# Interface mutations in a nanobody against a PemK/MazF toxin

The target is a type II toxin-antitoxin system PemK/MazF family toxin from Sphingomonas.

Target sequence: MALTRGDVVLVAEGKPRPVVIIQSDSLPTPDAVLICPLTSFLIDAPIYRPTIGPSATNGLIVTSQLMLDRVTPARRTRIDRAIGRLSDPDMERLALALIVLLDLVG

Starting nanobody, numbered sequentially: QVQLQESGGGLVQPGGSLRLSCAASGSIFGISLMGWYRQDPGKGRELVALINSEGEIAYAGSVKGRFTISRDNAKNTVYLEMSSLKPEDTAVYYCNAIQSLAPLRYRKFWGQGTQVTVSS

Here is the predicted structure of the unmutated complex.
């Protein structure tokens, strides 16, 4: 399965869980790919958990948060299927949150 | 280049209020995030508040409920309304902007800072 940054995919970890591929397309690592988990347990975490509304495009059925404090590798063999993609505005919000969280740029 | 100019700092008593302003000028297209950080001498800069071009806001826990950030996109200006000020809010406050030039191409700019002193 071809995986592209911004894809919303299901990871097989007992019950399938949605995650976003955040690893650069220009850096293909063989065994695993960096992902950001999505959760429907919404908390007040304005910096590291941007809120994503559901849409047909992204494949989410409920309002969810990107858990940028839980970025982790996922084994490529554990990725079941793509269910959608984040919109360009939502990818921008993800990128800006990472810049702040990791003190990048500058 | 983006230039950021802060104003509105000063000396204030505990419990008092101040309003900081930060105007962006120069090559200001694509400014997607603006905000405020603060710094005590000898320490790193601490995030205070952020606001993006769509009006979504984030606050540090230590200022939530006391500070309010707002943005005037037409003027490329961000404001920080500070109320119920405490001595621990004493710091140099820096305006910050992140410019989105293209997907994954960002620049970060800082102002020169404005002193806020809460003294009793």
């Amino acid at each position: 399965m071809a995986l592209t940054r911004g894809d919303v995919v299901l990871v097989a970890e007992g019950k399938p869980r949605p995650v976003v591929i955040i690893q650069s397309d220009s850096l293909p690592t063989p065994d695993a790919v960096l992902i950001c988990p999505l959760t429907s347990f919404l908390i007040d975490a304005p910096i590291y958990r941007p809120t994503i509304g559901p849409s047909a495009t992204n494949g989410l059925i409920v309002t969810s948060q990107l858990m940028l404090d839980r970025v982790t590798p996922a084994r490529r063999t554990r990725i079941d299927r793509a269910i959608g993609r984040l919109s360009d505005p939502d990818m921008e919000r993800l990128a800006l949150a990472l810049i702040v969280l990791l003190d990048l740029v500058g | 280049q983006v230039q950021l100019q802060e104003s509105g700092g000063g000396l204030v008593q505990p419990g008092g209020s101040l309003r900081l302003s930060c105007a962006a000028s120069g090559s200001i297209f694509g400014i997607s995030l603006m905000g405020w950080y603060r710094q005590d001498p000898g320490k790193g800069r601490e995030l205070v508040a952020l606001i993006n071009s769509e009006g979504e806001i984030a606050y540090a826990g230590s200022v939530k409920g006391r500070f309010t950030i707002s943005r005037d996109n037409a003027k490329n200006t961000v404001y920080l309304e500070m109320s119920s000020l405490k001595p621990e809010d004493t710091a140099v406050y820096y305006c910050n902007a992140i410019q989105s030039l293209a997907p994954l191409r960002y620049r970060k700019f800082w102002g020169q800072g404005t002193q806020v002193t809460v003294s009793s």

All structures and binding outcomes here are predictions from modelling, not measurements.

## 1. p.Leu50Asn and p.Ser100Val

The first candidate replaces binder Leu50 in CDR2, which rests against target Val100, and binder Ser100 in CDR3, which hydrogen-bonds to target Glu92. The modelled interface deteriorates, and the starting design remains the incumbent. No reliable pose emerges; losing either a nonpolar contact or a hydrogen bond could be responsible.

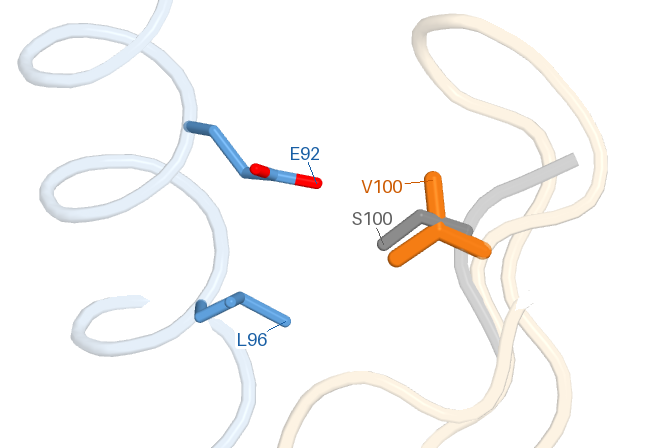
Mutation p.Ser100Val, with the old side chain in gray, the new in orange, and target Glu92 and Leu96 in blue. Here and below, any dashes link polar atoms that lie close in one sampled model; some don't hold up in repeat predictions, and the text doesn't count them.

## 2. p.Leu104Phe and p.Lys108Phe

In CDR3, binder Leu104 grazes target Arg5, while binder Lys108 forms a salt bridge with target Asp103 and hydrogen-bonds to the backbone of target Leu104 and Val105. The mutations are predicted to stabilize the complex, and both are carried forward.

Phe104 lies against target Arg5, Met91 and Ala95, and Phe108 against target Ile99, Val105 and Gly106. Binder Tyr37 and Trp110 also engage target Val105. Added nonpolar burial probably outweighs the lost polar bonds, which include those from binder Lys64 and Tyr106 to target Asp44 and Glu92, respectively. Neither mutation can be credited alone.

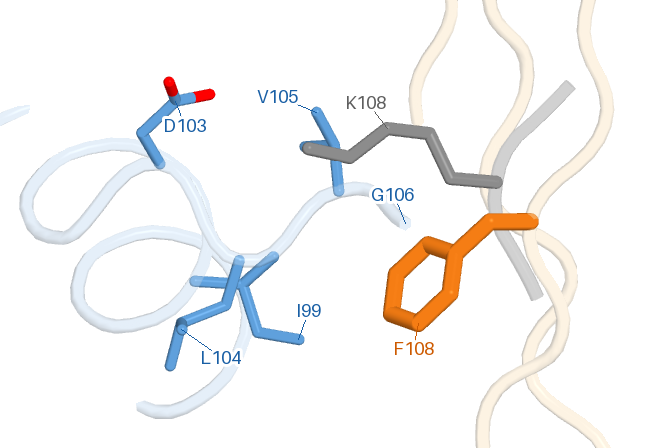
Mutation p.Lys108Phe with target Ile99 and Asp103 through Gly106.

## 3. p.Ser100Arg

Arginine replaces binder Ser100, which in the incumbent only brushes target Glu92. This is predicted to destabilize the complex and is not kept. Arg100 gains a salt bridge with that glutamate, so the contacts do not explain the result.

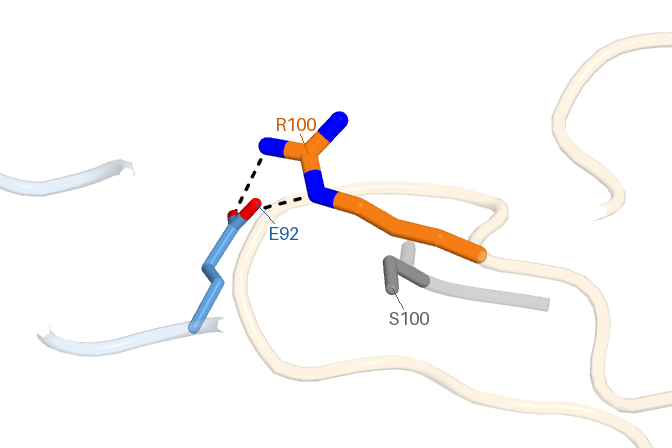
Mutation p.Ser100Arg beside target Glu92.

## 4. p.Asn96Met and p.Ile98Leu

This candidate alters binder Asn96, in marginal contact with target Val105, and binder Ile98, which sits against target Leu96. The modelled interface deteriorates sharply, and the incumbent stands. The nanobody cannot be placed confidently; one or both original residues may support the shape of CDR3.

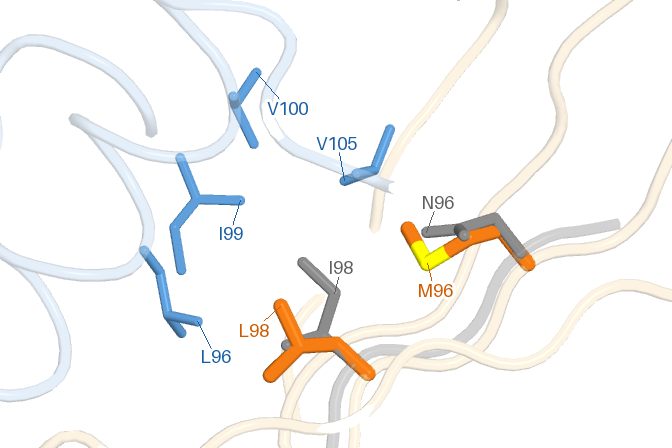
Mutations p.Asn96Met and p.Ile98Leu with target Leu96, Ile99, Val100 and Val105.

## 5. p.Leu33Ser and p.Glu56Phe

Binder Leu33 in CDR1 contacts target Leu96, and binder Glu56 in CDR2 meets target Pro46 and forms a salt bridge with target Arg93. Replacing both is predicted to destabilize the complex greatly, and neither mutation is kept. With no dependable pose, loss of the nonpolar contact or the charge pair is only a plausible cause.

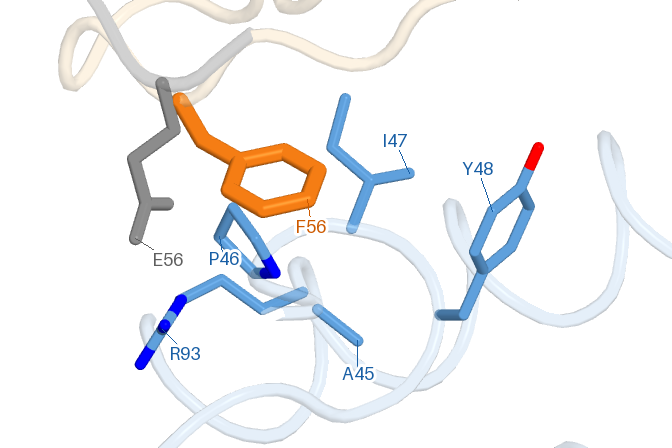
Mutation p.Glu56Phe, overlaid on the incumbent's pose, with target Pro46, Ile47, Tyr48 and Arg93.

## 6. p.Phe104Asp and p.Tyr106Val

Two binder rings are replaced: Phe104, against target Arg5, Met91 and Ala95, and Tyr106, against target Ala95, Leu96 and Ile99. The modelled interface deteriorates severely, leaving the incumbent in place. Asp104 makes no lasting contact, and Val106 scarcely reaches target Ile99. The smaller side chains probably leave the target helix's nonpolar face uncovered.

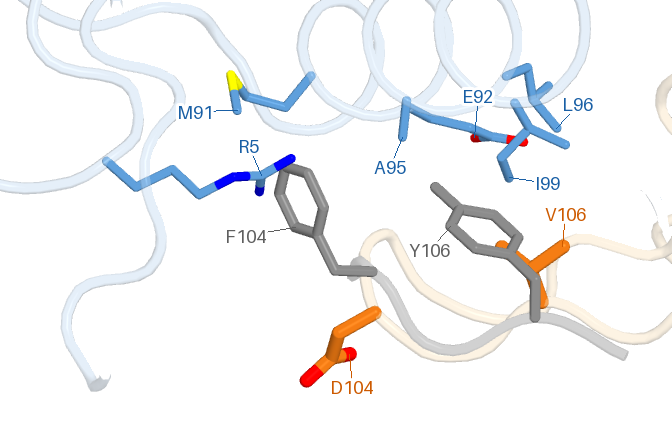
Mutations p.Phe104Asp and p.Tyr106Val with target Arg5, Met91, Ala95, Leu96 and Ile99.

## 7. p.Phe108Leu

Leucine replaces binder Phe108, which contacts target Ile99, Val105 and Gly106. The modelled interface is essentially unchanged, and the incumbent retains phenylalanine. Leu108 holds only target Val105, but binder Ser100, Pro103 and Phe104 gain contacts with target Glu92, Asp88 and Leu94, respectively, which may compensate.

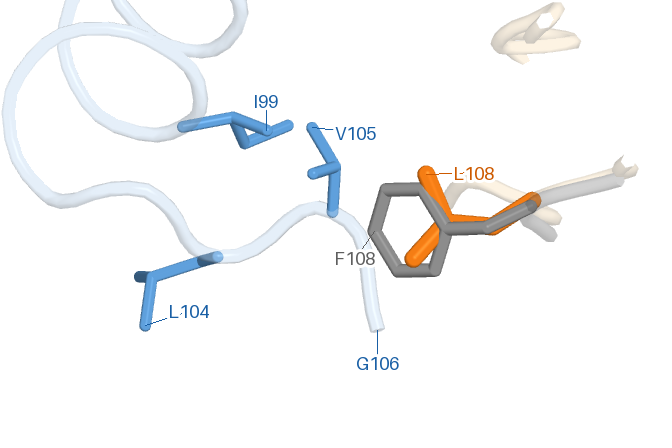
Mutation p.Phe108Leu with target Ile99, Leu104, Val105 and Gly106.

## 8. p.Glu54Trp and p.Ser100Arg

Binder Glu54 in CDR2 only skims target Arg93, as binder Ser100 does target Glu92. With both mutated, the modelled interface improves, and this candidate becomes the incumbent.

Trp54 spreads over target Pro89, Glu92, Arg93 and Leu96. Arg100 forms salt bridges with target Asp88 and Glu92, and binder Ser32 gains a hydrogen bond to the latter. Because p.Ser100Arg alone is unfavorable in the same background, the broad tryptophan ring likely drives the gain, by itself or in cooperation with the arginine.

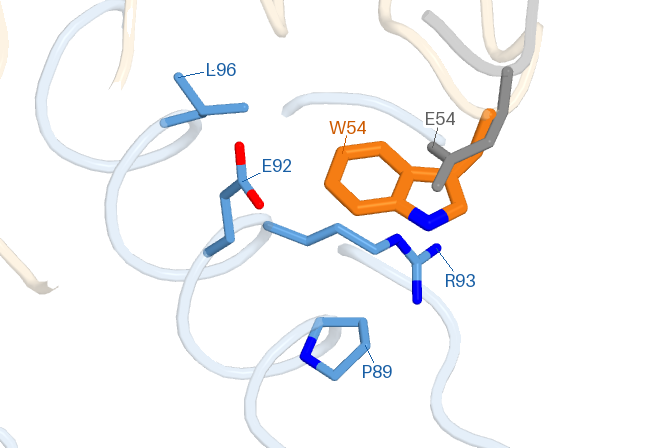
Mutation p.Glu54Trp with target Pro89, Glu92, Arg93 and Leu96.

## 9. p.Asn96His and p.Phe104Tyr

Binder Asn96 lightly touches target Val105, and binder Phe104 covers target Arg5, Met91 and Ala95. These mutations are predicted to destabilize the complex strongly and are discarded.

His96 settles against target Val105, and Tyr104 keeps the phenylalanine's partners. However, binder Ser32 loses its hydrogen bond, Trp54 its contact with target Pro89, and Arg100 its bridge to target Asp88. Extra bulk at either mutated site may shift the nanobody.

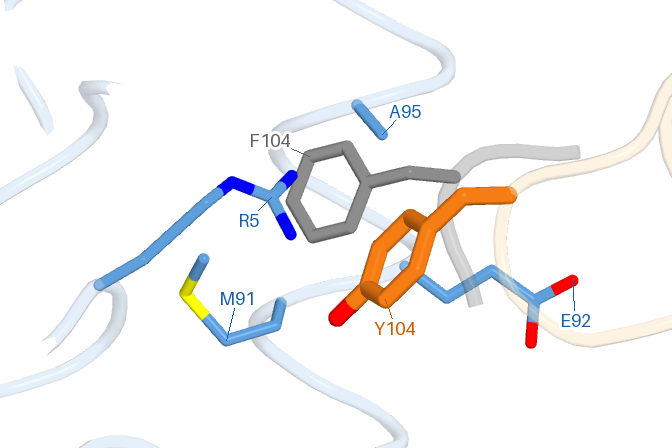
Mutation p.Phe104Tyr with target Arg5, Met91, Glu92 and Ala95.

## 10. p.Tyr106His

Histidine replaces binder Tyr106, which lies along target Ala95, Leu96 and Ile99. The mutation is predicted to stabilize the complex and joins the incumbent. His106 still contacts target Ile99 and now both touches and hydrogen-bonds to target Glu92, although binder Arg100 loses its bridge to target Asp88. A compact polar ring seems to suit this boundary between charged and nonpolar surface.

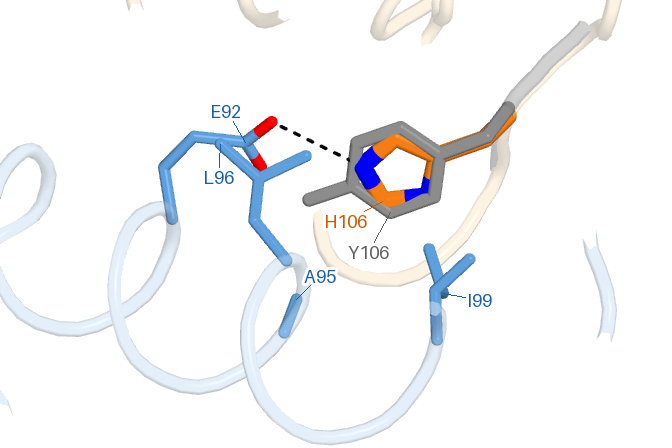
Mutation p.Tyr106His with target Glu92, Ala95, Leu96 and Ile99.

## 11. p.Phe104Lys

Binder Phe104, now nestled among target Arg5, Met91, Leu94 and Ala95, becomes lysine. The modelled interface deteriorates sharply, so phenylalanine stays. Lys104 makes only glancing contact with target Arg5 and Asp25. A positive charge probably fits poorly on a nonpolar patch bordered by arginine.

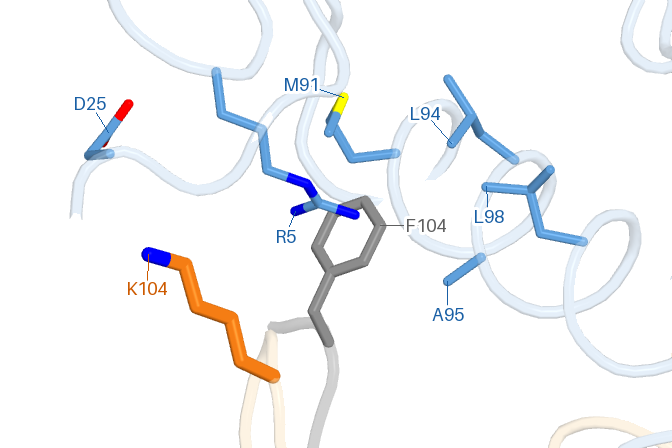
Mutation p.Phe104Lys with target Arg5, Asp25, Met91, Leu94 and Ala95.

## 12. p.Ser32Asp and p.Asn96Asp

Aspartates replace binder Ser32, hydrogen-bonded to target Glu92, and binder Asn96, at the edge of target Val105. A large destabilization of the complex is predicted, and the incumbent stands. No trustworthy pose results. Repulsion from target Glu92 and burial of a charge at binder position 96 are both possible causes.

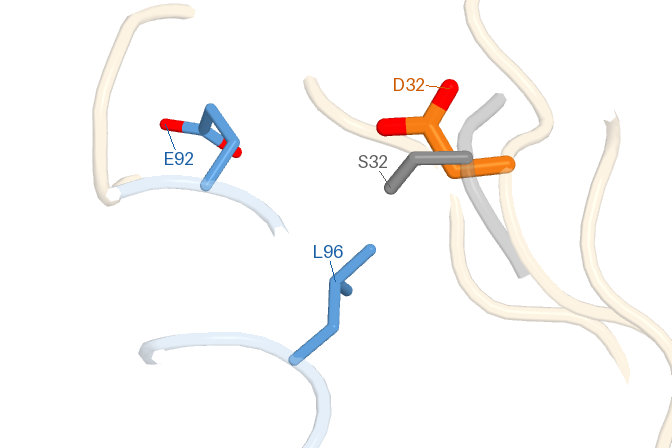
Mutation p.Ser32Asp with target Glu92 and Leu96.

## 13. p.Arg100Lys and p.Phe104Leu

Binder Arg100 forms a salt bridge with target Glu92, while binder Phe104 contacts target Arg5, Met91, Leu94 and Ala95. On changing both, the modelled interface deteriorates greatly, and the candidate is dropped. Lys100 touches target Glu92 without the bridge, and binder Leu104 retains only target Arg5. Preserving charge and hydrophobicity appears insufficient when side-chain shape changes.

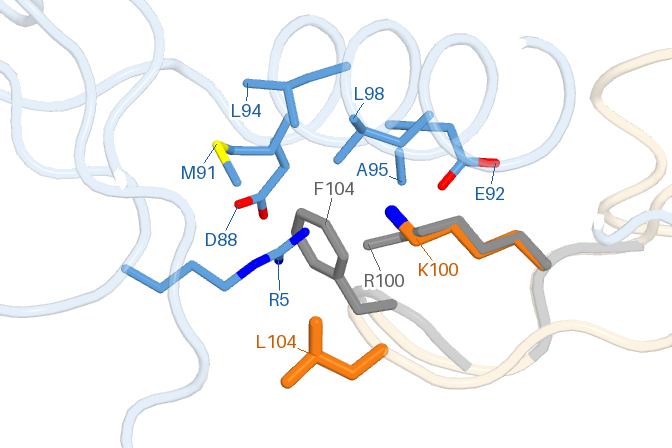
Mutations p.Arg100Lys and p.Phe104Leu with target Arg5, Met91, Glu92, Leu94 and Ala95.

## 14. p.Arg100Tyr

Tyrosine replaces binder Arg100, the charge partner of target Glu92. This is predicted to destabilize the complex severely, so arginine stays. Tyr100 rests on the glutamate without a salt bridge, binder His106 loses its hydrogen bond there, and several nonpolar contacts rearrange. In this background, arginine appears to support the polar network around target Glu92.

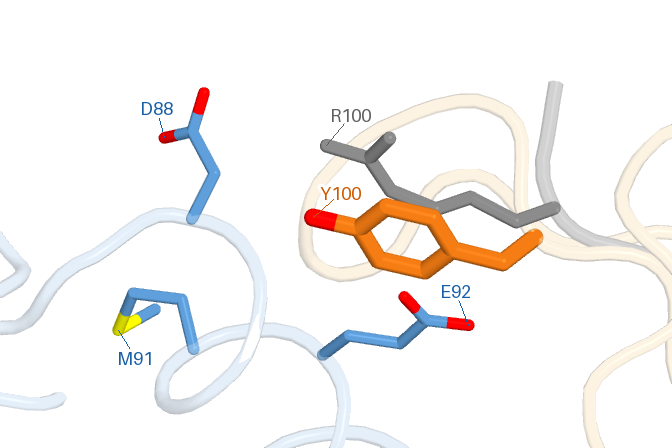
Mutation p.Arg100Tyr with target Asp88, Met91 and Glu92.

## 15. p.Glu56Trp and p.Phe104Gln

This candidate changes binder Glu56, which engages target Pro46 and Arg93, and binder Phe104, on the patch around target Met91. The modelled interface deteriorates steeply, and neither mutation is retained. The pose is uncertain, but removing the salt bridge or the phenyl ring could account for the decline.

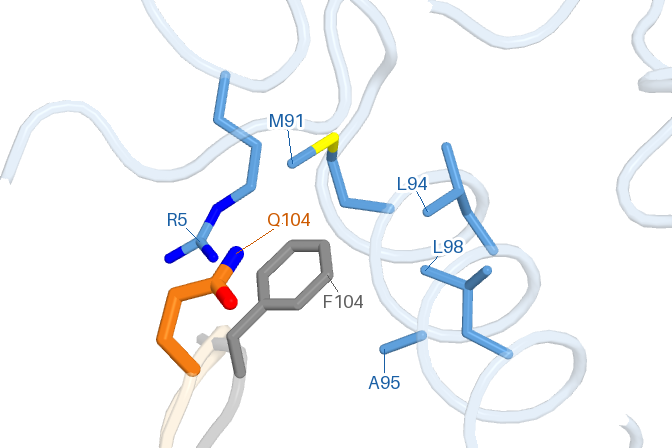
Mutation p.Phe104Gln, overlaid on the incumbent's pose, with target Arg5, Met91, Leu94, Ala95 and Leu98.

## 16. p.Leu50Phe and p.Phe104Asp

Binder Leu50 spans target Ile47 and Val100, and binder Phe104 covers the patch around target Met91. The mutations are predicted to destabilize the complex greatly, and the incumbent holds. Phe50 keeps only target Val100, Asp104 finds no stable partner, and binder Glu56 parts from target Pro46. Charge at binder position 104 again seems unsuitable, though Phe50 may contribute.

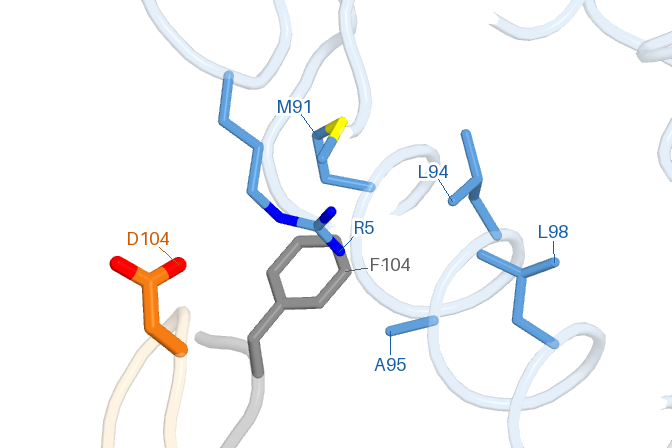
Mutation p.Phe104Asp with target Arg5, Met91, Leu94, Ala95 and Leu98.

## Final design and what the predictions favor

The best design is candidate 10, carrying p.Glu54Trp, p.Ser100Arg, p.Leu104Phe, p.Tyr106His and p.Lys108Phe. Its interface is modelled confidently and improves greatly on the starting one.

Final sequence: QVQLQESGGGLVQPGGSLRLSCAASGSIFGISLMGWYRQDPGKGRELVALINSWGEIAYAGSVKGRFTISRDNAKNTVYLEMSSLKPEDTAVYYCNAIQRLAPFRHRFFWGQGTQVTVSS

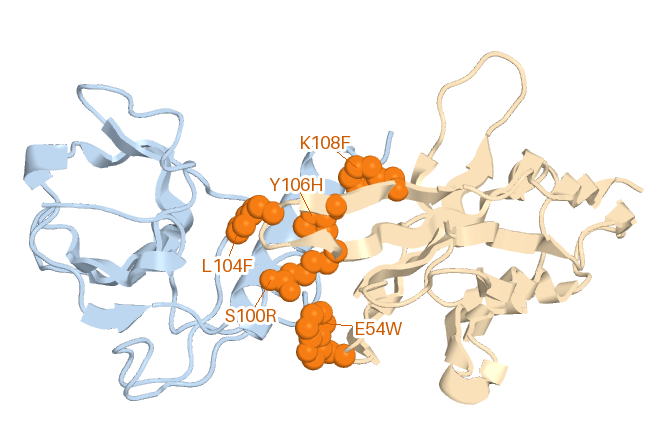
The final complex, with the target in pale blue, the binder in pale orange and the mutated side chains as orange spheres.

The predictions favor nonpolar coverage of the target's helix and tail. On the binder, this means phenylalanine at 104 against target Met91, Leu94 and Ala95, tryptophan at 54 over target Pro89 and Arg93, and phenylalanine or leucine at 108 against target Val105. They also favor polar partners for the helix's charges: binder Ser32, Arg100 and His106 around target Glu92, and binder Glu56 opposite target Arg93. Arg100 is favored only in designs that also carry Trp54.

The clearest binder substitutions to avoid are lysine at 104 and tyrosine at 100. Every other replacement of Phe104 also fares poorly in the models, as do changes to binder Ser32, Leu33, Leu50, Glu56, Asn96 and Ile98. These occur only in paired mutations, so their individual costs remain uncertain.